# Minibinder interface on a Myxococcales DUF1993 protein

A loop phenylalanine, the first of an adjacent pair, stood out at this site on the DUF1993 domain-containing protein from a Myxococcales bacterium: all three helices of a 67-residue minibinder reached it. Every structure and binding effect described here came from computation rather than measurement.

Target sequence: MSSLYDLTVPQLTKLLGNLVNWLDEATEYAATRKFNPDVLATAFLSPDQFNLTRQVQSACDNAKFMTSRVTGRTPPKHPDEEKTIAELKARVQSVIEYLNSFTEADFADADSRVVPLFFLPGKGMKARDYVMQFALPNFFFHLVSAYSILRHNGVQLGKYKFIGGLDLVDL

Starting binder: FYDEDDFMVEKARELIKKSTLEELLSYLKYSADWFEYALEYGAKIEAEVVGRIIKQILEKIEKQLKK

Folding the sequences together gives this model.
């Protein structure tokens, strides 16, 4: 069974790195098309779904709290005040820096922990179940939503940019 | 309300619906503590969801105390 470190830190770091690249591509796209990239910060797919700003904030917060709550580490503070693509990128980079600060030793007792749920008073989940059933799916929901908002608005993204690099071995 | 929040708010509603007054008072303290934590870390989205949950708890308490 893979450790909770292996399932979270390197995976979330890689995926958030992809998000940084997409935000850079959004900025380049806006420059090429001669519009303010920050217009994209308020774009959304449906009126009842989060805009790009909230999708990025939610993905970042999910990665940050997922690792913090299973280890007992204190996460950095990120007020939800971003208005620009550059500010959103800075949050993503801050969370990547936080994730990079973890060691495998920080996760030594993670499987013995119960994570309380902020939205279900008096209820919690075993840390592994929390990561696998809630936190990772929730992270991917927001990550895909951010990708889709950018792609819908013409940023030249695609599946290969969503997946990013692969660690290959010879057969 | 946003679709992304509905999962959490609906799960809370289900829990609150079946709760006793004693449980509701405990849940109110738990949610108030979490609200304070969310404000400390600038987690506005968590604070908004918790605020909606606090309101549901208070509405249920009011119904149970209704004359």
């Amino acid at each position: 069974m893979s450790s909770l470190y292996d399932l979270t830190v390197p995976q979330l770091t890689k995926l958030l790195g992809n998000l940084v690249n997409w935000l850079d591509e959004a900025t380049e796209y806006a420059a090429t098309r001669k519009f303010n990239p920050d217009v994209l910060a308020t774009a959304f797919l449906s009126p009842d779904q989060f805009n790009l700003t909230r999708q990025v904030q939610s993905a970042c917060d999910n990665a940050k709290f997922m690792t913090s709550r299973v280890t007992g580490r204190t996460p950095p503070k990120h007020p939800d005040e971003e208005k620009t693509i550059a500010e959103l990128k800075a949050r993503v980079q801050s969370v990547i820096e936080y994730l990079n600060s973890f060691t495998e030793a920080d996760f030594a007792d993670a499987d013995s922990r119960v994570v309380p749920l902020f939205f279900l008073p008096g209820k919690g989940m075993k840390a592994r179940d929390y990561v696998m059933q809630f936190a990772l799916p929730n992270f991917f929901f927001h990550l895909v939503s951010a990708y889709s908002i950018l792609r819908h608005n013409g940023v030249q993204l695609g599946k290969y940019k969503f997946i990013g690099g692969l660690d290959l071995v010879d057969l | 309300f946003y679709d992304e929040d509905d999962f959490m708010v609906e799960k809370a509603r289900e829990l609150i619906k079946k709760s006793t007054l004693e449980e509701l008072l405990s849940y109110l303290k738990y949610s108030a503590d979490w609200f304070e934590y969310a404000l400390e870390y600038g987690a506005k989205i968590e604070a908004e969801v918790v605020g909606r949950i606090i309101k549901q708890i208070l509405e249920k308490i009011e119904k149970q105390l209704k004359k």

That phenylalanine was target Phe118. Each mutant was made from the incumbent, the best design up to that point, and compared with it. All replacements were in the binder.

## The edges of the site

Leu15, in helix 1, lay against target Leu120, Pro121 and Lys123. With Leu15 to Tyr, the design was predicted to bind worse. Tyrosine kept the other two contacts but lost Pro121, suggesting that the ring fitted this loop less snugly.

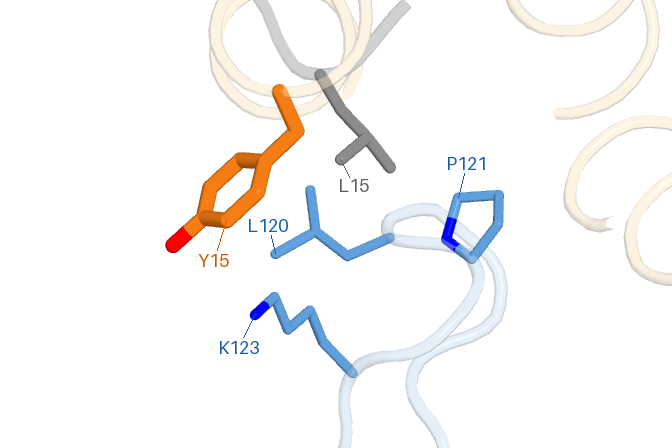
Leu15 to Tyr beside target Leu120, Pro121 and Lys123, with the old side chain gray, the new one orange and target residues blue. The close-ups each come from a single predicted structure, whose polar contacts are dashed; some don't hold up in repeat predictions, and the text doesn't count them.

Tyr41 to Met changed a helix 2 residue that rested on target Thr74, Pro75 and Lys77 and shared a backbone hydrogen bond with His78. The mutant outperformed the incumbent in silico and took its place. Methionine retained only Pro75 and Lys77, and binder Glu40 lost its salt bridge to the latter. A flexible side chain may have settled more easily here, but the contacts did not explain the gain.

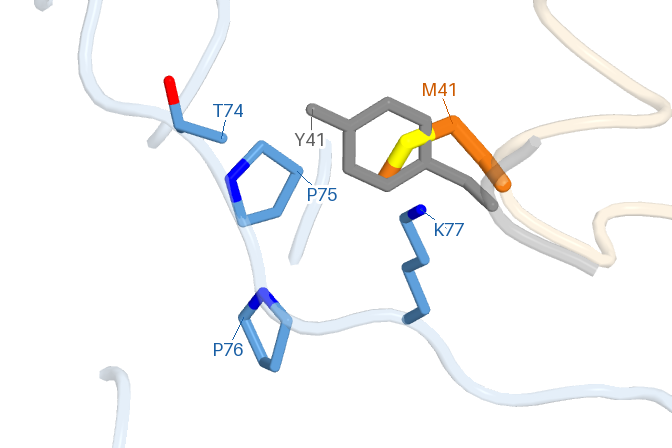
Tyr41 to Met beside target Thr74, Pro75, Pro76 and Lys77.

Tyr2 to Phe was paired with Glu40 to Asp. The tyrosine had touched target Gln49, Phe50 and Arg54, while the glutamate only grazed target Lys77. Predicted binding was essentially unchanged, and the incumbent stayed. Phe2 added target Asp48, and Asp40 formed a salt bridge and a backbone hydrogen bond with Lys77, without evident net benefit.

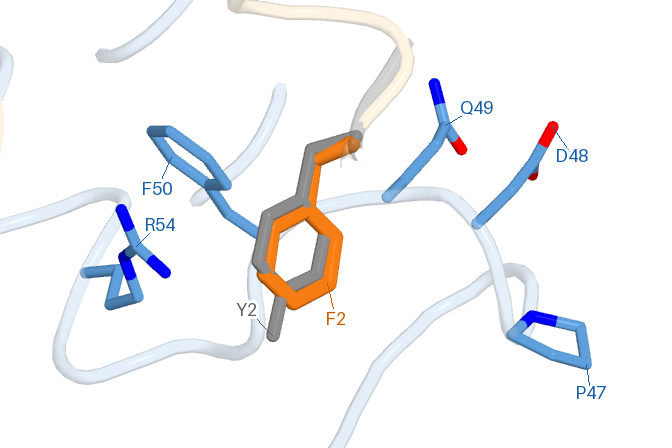
Tyr2 to Phe beside target Asp48, Gln49, Phe50 and Arg54.

## Helix 1 and the aromatic patches

Glu4 to Lys came with Met8 to Leu. Glu4 had nestled among target Gln49, Phe50, Phe141 and His142, hydrogen bonding to Gln55 and the Phe50 backbone, and Met8 had touched target Phe118 and Phe119. The calculation disfavored the pair. Leu8 added target Phe134, but Lys4 reached only Asp48 and Phe50 and made neither hydrogen bond. Losing the carboxylate was a plausible cause, though it was not isolated.

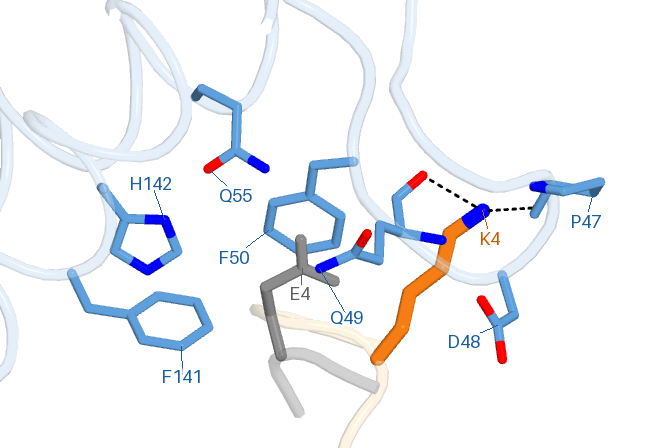
Glu4 to Lys beside target Gln49, Phe50, Gln55, Phe141 and His142.

One mutant combined Tyr2 to Ser, Met8 to Trp and Glu46 to Phe. Besides the contacts of Tyr2 and Met8 already described, this involved Glu46's salt bridge to target Arg69 and its packing on Phe118. Predicted binding was weaker. Trp8 gained target Phe134, but Ser2 lost Arg54 and Phe46 could not pair with Arg69. Either loss, or the bulk of tryptophan, could have been responsible.

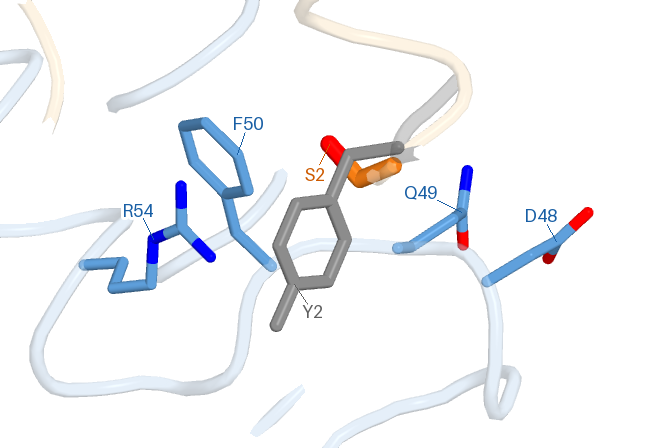
Tyr2 to Ser beside target Asp48, Gln49, Phe50 and Arg54.

Asp3, which met target Asp48 backbone to backbone, was changed to Glu. The replacement was predicted to be tolerated, with no advantage, and was not kept. Glu3 added a hydrogen bond to target Gln49 and preserved the backbone bond, which needs no particular side chain.

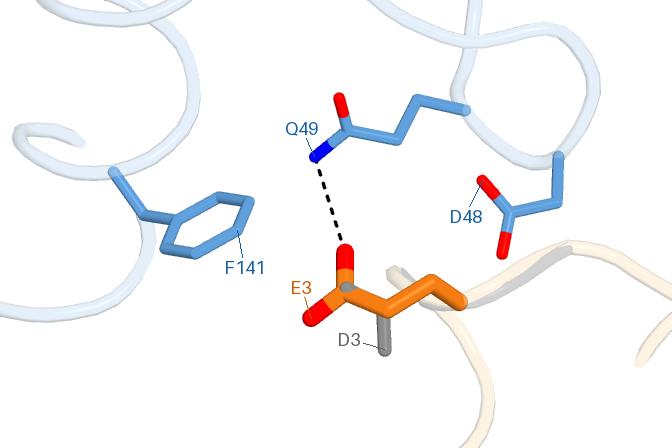
Asp3 to Glu beside target Asp48, Gln49 and Phe141.

Asp5 to Leu and Met8 to Tyr altered residues lying on target Phe50 and on the Phe118–Phe119 pair, respectively. This mutant was predicted to bind better and became the incumbent. Leu5 offered Phe50 a nonpolar partner in place of a charge. Tyr8 touched target Phe118, Phe119 and Phe134 and hydrogen bonded to Asn138. Both suited an aromatic surface, and the credit could not be divided.

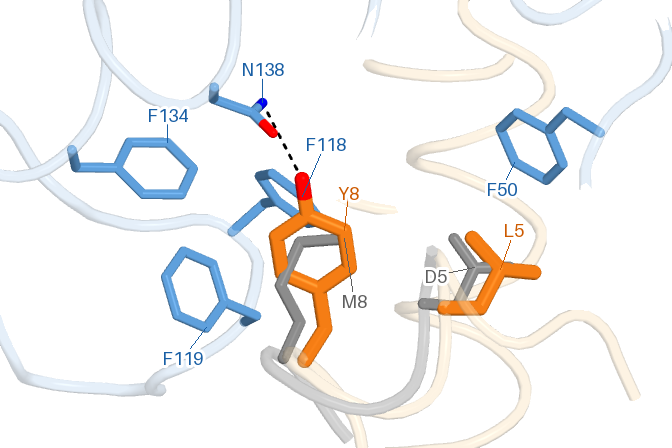
Met8 to Tyr and Asp5 to Leu beside target Phe50, Phe118, Phe119, Phe134 and Asn138.

Ala12 to Leu enlarged a residue that had just brushed target Phe119 and Leu120. It performed on a par with the incumbent in silico and was set aside. Leucine reached target Pro121, while binder Tyr8 lost its bond to Asn138, so the changes may have canceled.

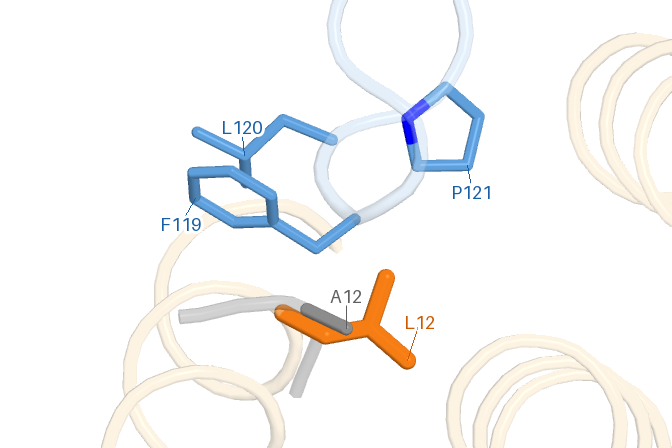
Ala12 to Leu beside target Phe119, Leu120 and Pro121.

## The Phe119 loop and the Phe50 patch

Lys11 to Phe accompanied Ile53 to Arg. Lys11 had lain along target Phe119 and Leu120, and Ile53, in helix 3, against Phe119 and Pro121. The combination was predicted to be severely damaging. Phe11 lost Leu120, and Arg53 traded packing on Phe119 for a hydrogen bond to its backbone. Binder Phe7 also lost Phe119. A charge on this hydrophobic patch may have been costly, although Phe11 could have contributed.

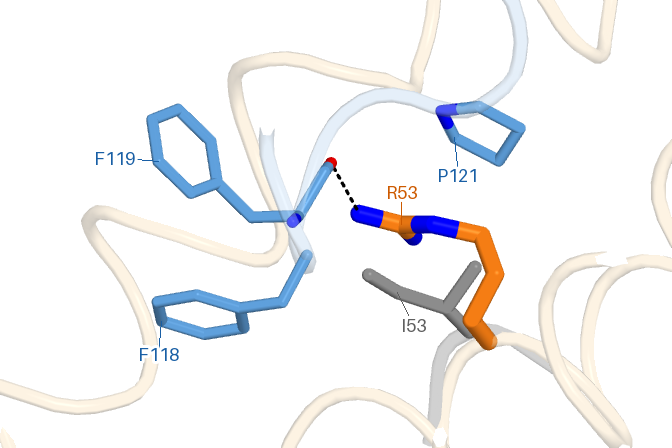
Ile53 to Arg beside target Phe118, Phe119 and Pro121.

Tyr2 to Phe and Glu40 to Asp returned with Ile45 to Asn. In this incumbent, Tyr2 touched target Gln49 and Phe50, Glu40 paired with Lys77, and Ile45 contacted Phe50 and Ser58. The calculation showed no real preference, so nothing was carried forward. Phe2 merely skimmed target Asp48, and Asp40 kept the salt bridge. Asn45 stayed on Phe50 and hydrogen bonded to target Arg54 and Ser58, perhaps offsetting the reduced nonpolar surface.

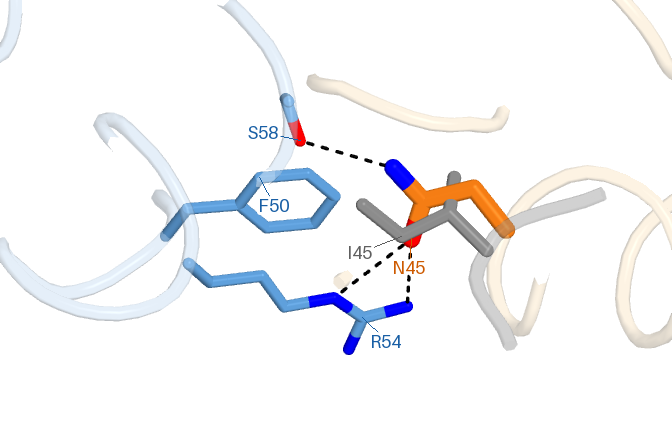
Ile45 to Asn beside target Phe50, Arg54 and Ser58.

Glu4 to Arg, Tyr27 to Thr and Ile53 to Tyr together involved the hydrogen bonds to target Phe50 and Gln55, Tyr27's contact with Pro121, and Ile53's with Phe119 and Pro121. The mutant underperformed by a wide margin in silico. No reliable binding arrangement emerged, so its contacts could not be read. Charge reversal at position 4 and crowding at 53 were both possible causes.

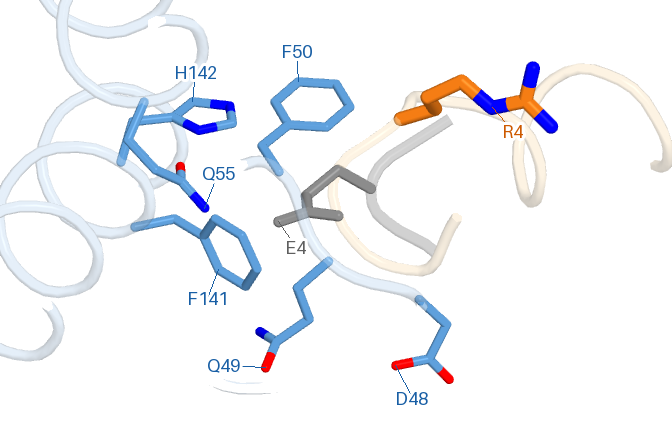
Glu4 to Arg beside target Gln49, Phe50, Gln55, Phe141 and His142.

Glu4 to Asp, Tyr8 to His and Tyr27 to Met replaced residues facing target Phe50 and Gln55, the Phe118 cluster and Asn138, and Pro121, respectively. Predicted binding held level, and the incumbent remained. Asp4 kept both hydrogen bonds, His8 touched all three phenylalanines without the Asn138 bond, and Met27 stayed on Pro121. Preserving the carboxylate and most of the packing apparently sufficed.

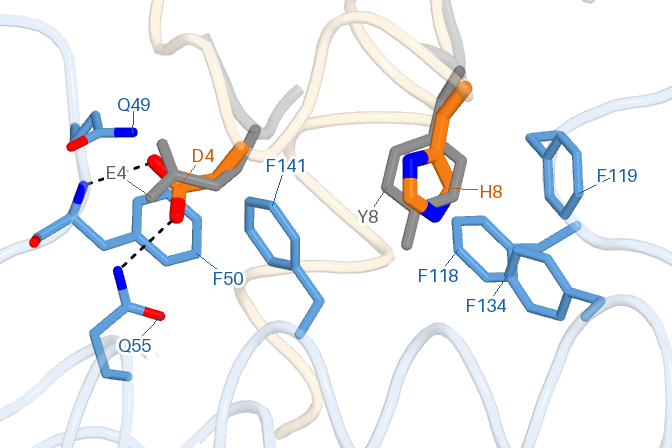
Glu4 to Asp and Tyr8 to His beside target Phe50, Gln55, Phe118, Phe119 and Phe134.

Leu15 to Phe, Tyr37 to Leu and Ile53 to Leu were made together. Leu15 and Ile53 had both touched the target loop around Pro121, and Tyr37 had only faint contact with target Phe65 and Arg69. The design was predicted to bind far worse. Phe15 and Leu53 kept their partners, while Leu37 had no stable one. These small differences did not account for the drop, though side-chain shape may have mattered.

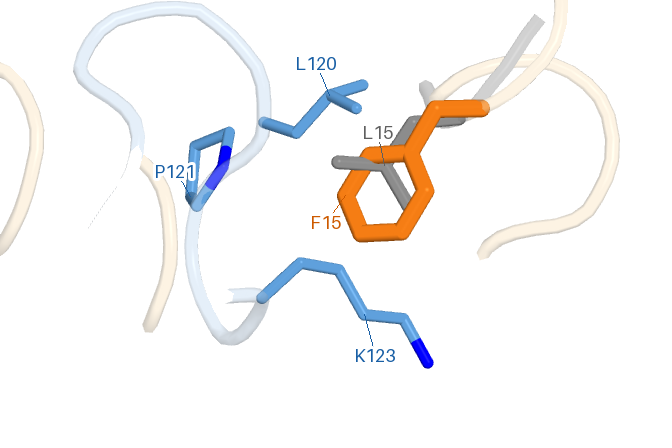
Leu15 to Phe beside target Leu120, Pro121 and Lys123.

## The N-terminus and the base of helix 3

Lys44 to Ser joined Tyr2 to Phe and Glu40 to Asp. Lys44 had touched target Asp80 and bonded to it through its backbone. Tyr2 had rested on target Gln49 and Phe50, and Glu40 had paired with Lys77. The set was predicted to be advantageous and became the incumbent. Ser44 made an additional hydrogen bond to Asp80, Phe2 added Asp48, and Asp40 added a backbone bond to Lys77. Since the latter two replacements had been neutral on an earlier incumbent, the serine was the likeliest contributor, although it was never tested alone.

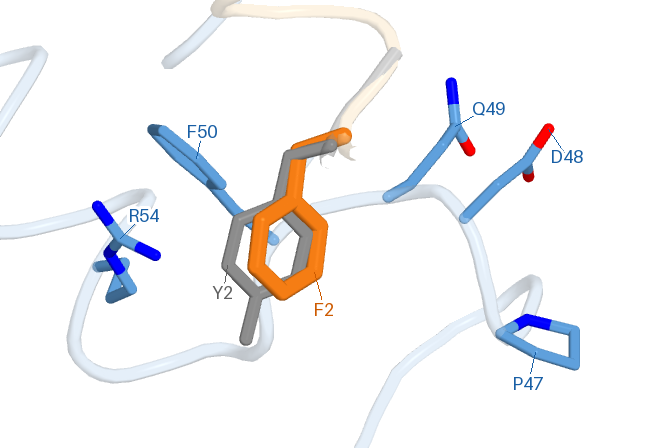
Tyr2 to Phe beside target Pro47, Asp48, Gln49 and Phe50.

Glu4 to Pro was combined with Ile45 to Asn. Both original residues touched target Phe50, with Glu4 also bonded to its backbone and to Gln55. The mutant underperformed in silico. Pro4 kept only packing on Phe50, and binder Asp3 lost its backbone bond to target Asp48. Asn45 again bonded to target Arg54 and Ser58, as in an earlier neutral mutant, which pointed to proline as the more probable cause.

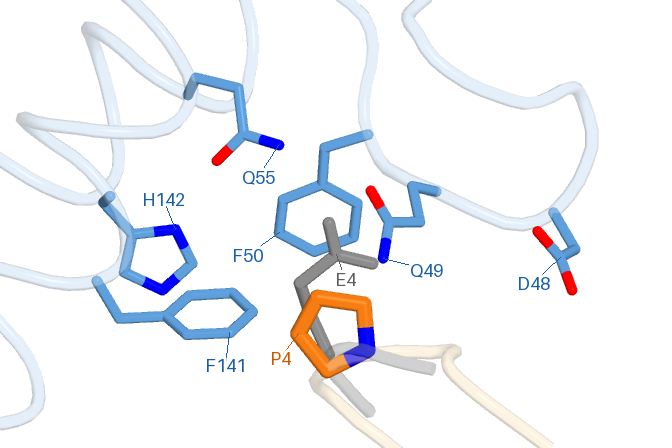
Glu4 to Pro beside target Asp48, Phe50, Gln55, Phe141 and His142.

Val49 to Phe changed a helix 3 residue seated against target Phe118. The calculation strongly disfavored it. The new ring touched both Phe118 and Phe119, but probably crowded a space better suited to valine.

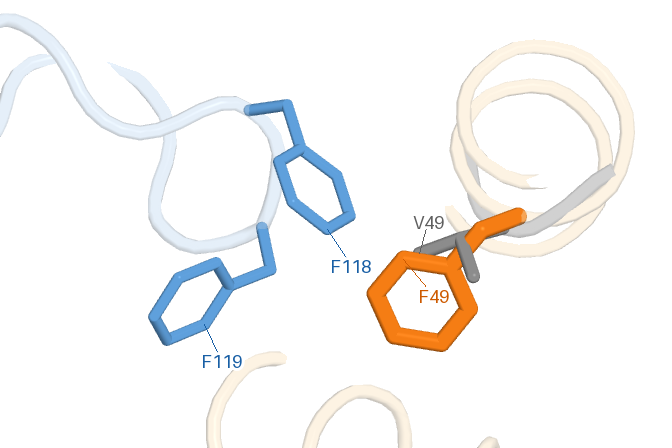
Val49 to Phe beside target Phe118 and Phe119.

Asp3 to Glu was repeated on the newer incumbent, where Asp3 still made its backbone bond to target Asp48. Predicted binding hardly moved, and aspartate stayed. Glu3 kept that bond and both touched and hydrogen bonded to target Gln49, again suggesting that this extra contact was worth little.

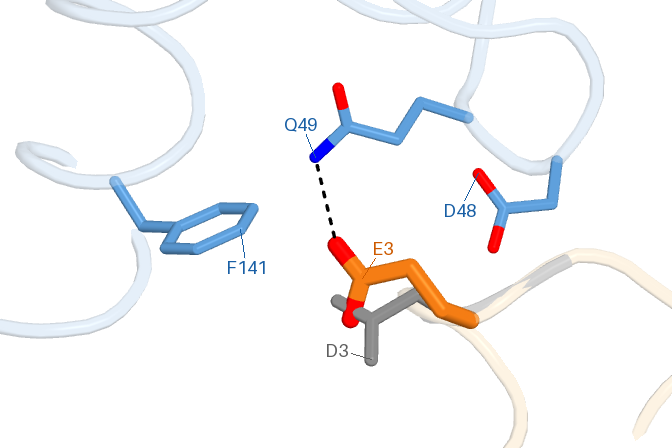
Asp3 to Glu beside target Asp48, Gln49 and Phe141.

## The interface as a whole

The best design carried Tyr2 to Phe, Asp5 to Leu, Met8 to Tyr, Glu40 to Asp, Tyr41 to Met and Lys44 to Ser. It was predicted to bind far better than the starting binder, with a confidently modelled interface.

Final binder: FFDELDFYVEKARELIKKSTLEELLSYLKYSADWFEYALDMGASIEAEVVGRIIKQILEKIEKQLKK

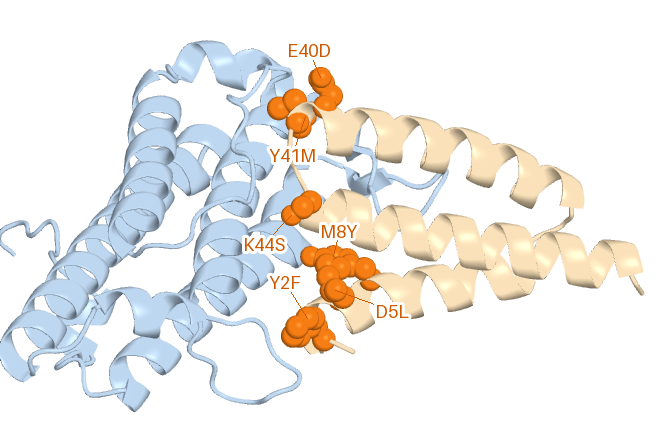
The final complex, with the target pale blue, the binder pale orange and side chains that differ from the start as orange spheres.

The predictions favored close, largely nonpolar packing around target Phe118, Phe119 and Pro121, supplied by binder Phe7, Tyr8, Leu15, Trp34, Val49 and Ile53. Position 8 accepted tyrosine or histidine in the combinations tried. Near target Phe50, the favored designs had leucine at binder position 5 and a carboxylate at 4, bonded to Gln55 and the Phe50 backbone.

At the rim, the calculation preferred methionine at binder position 41 against target Pro75 and Lys77 and, less certainly, serine at 44 against Asp80. Binder Asp40, Glu46 and Glu48 paired with target Lys77, Arg69 and Arg54, respectively.

The predictions argued against a bulky ring at binder position 49 or 15. They also disfavored every mutant that lost the acid at position 4 or the isoleucine at 53, although those replacements always came with others.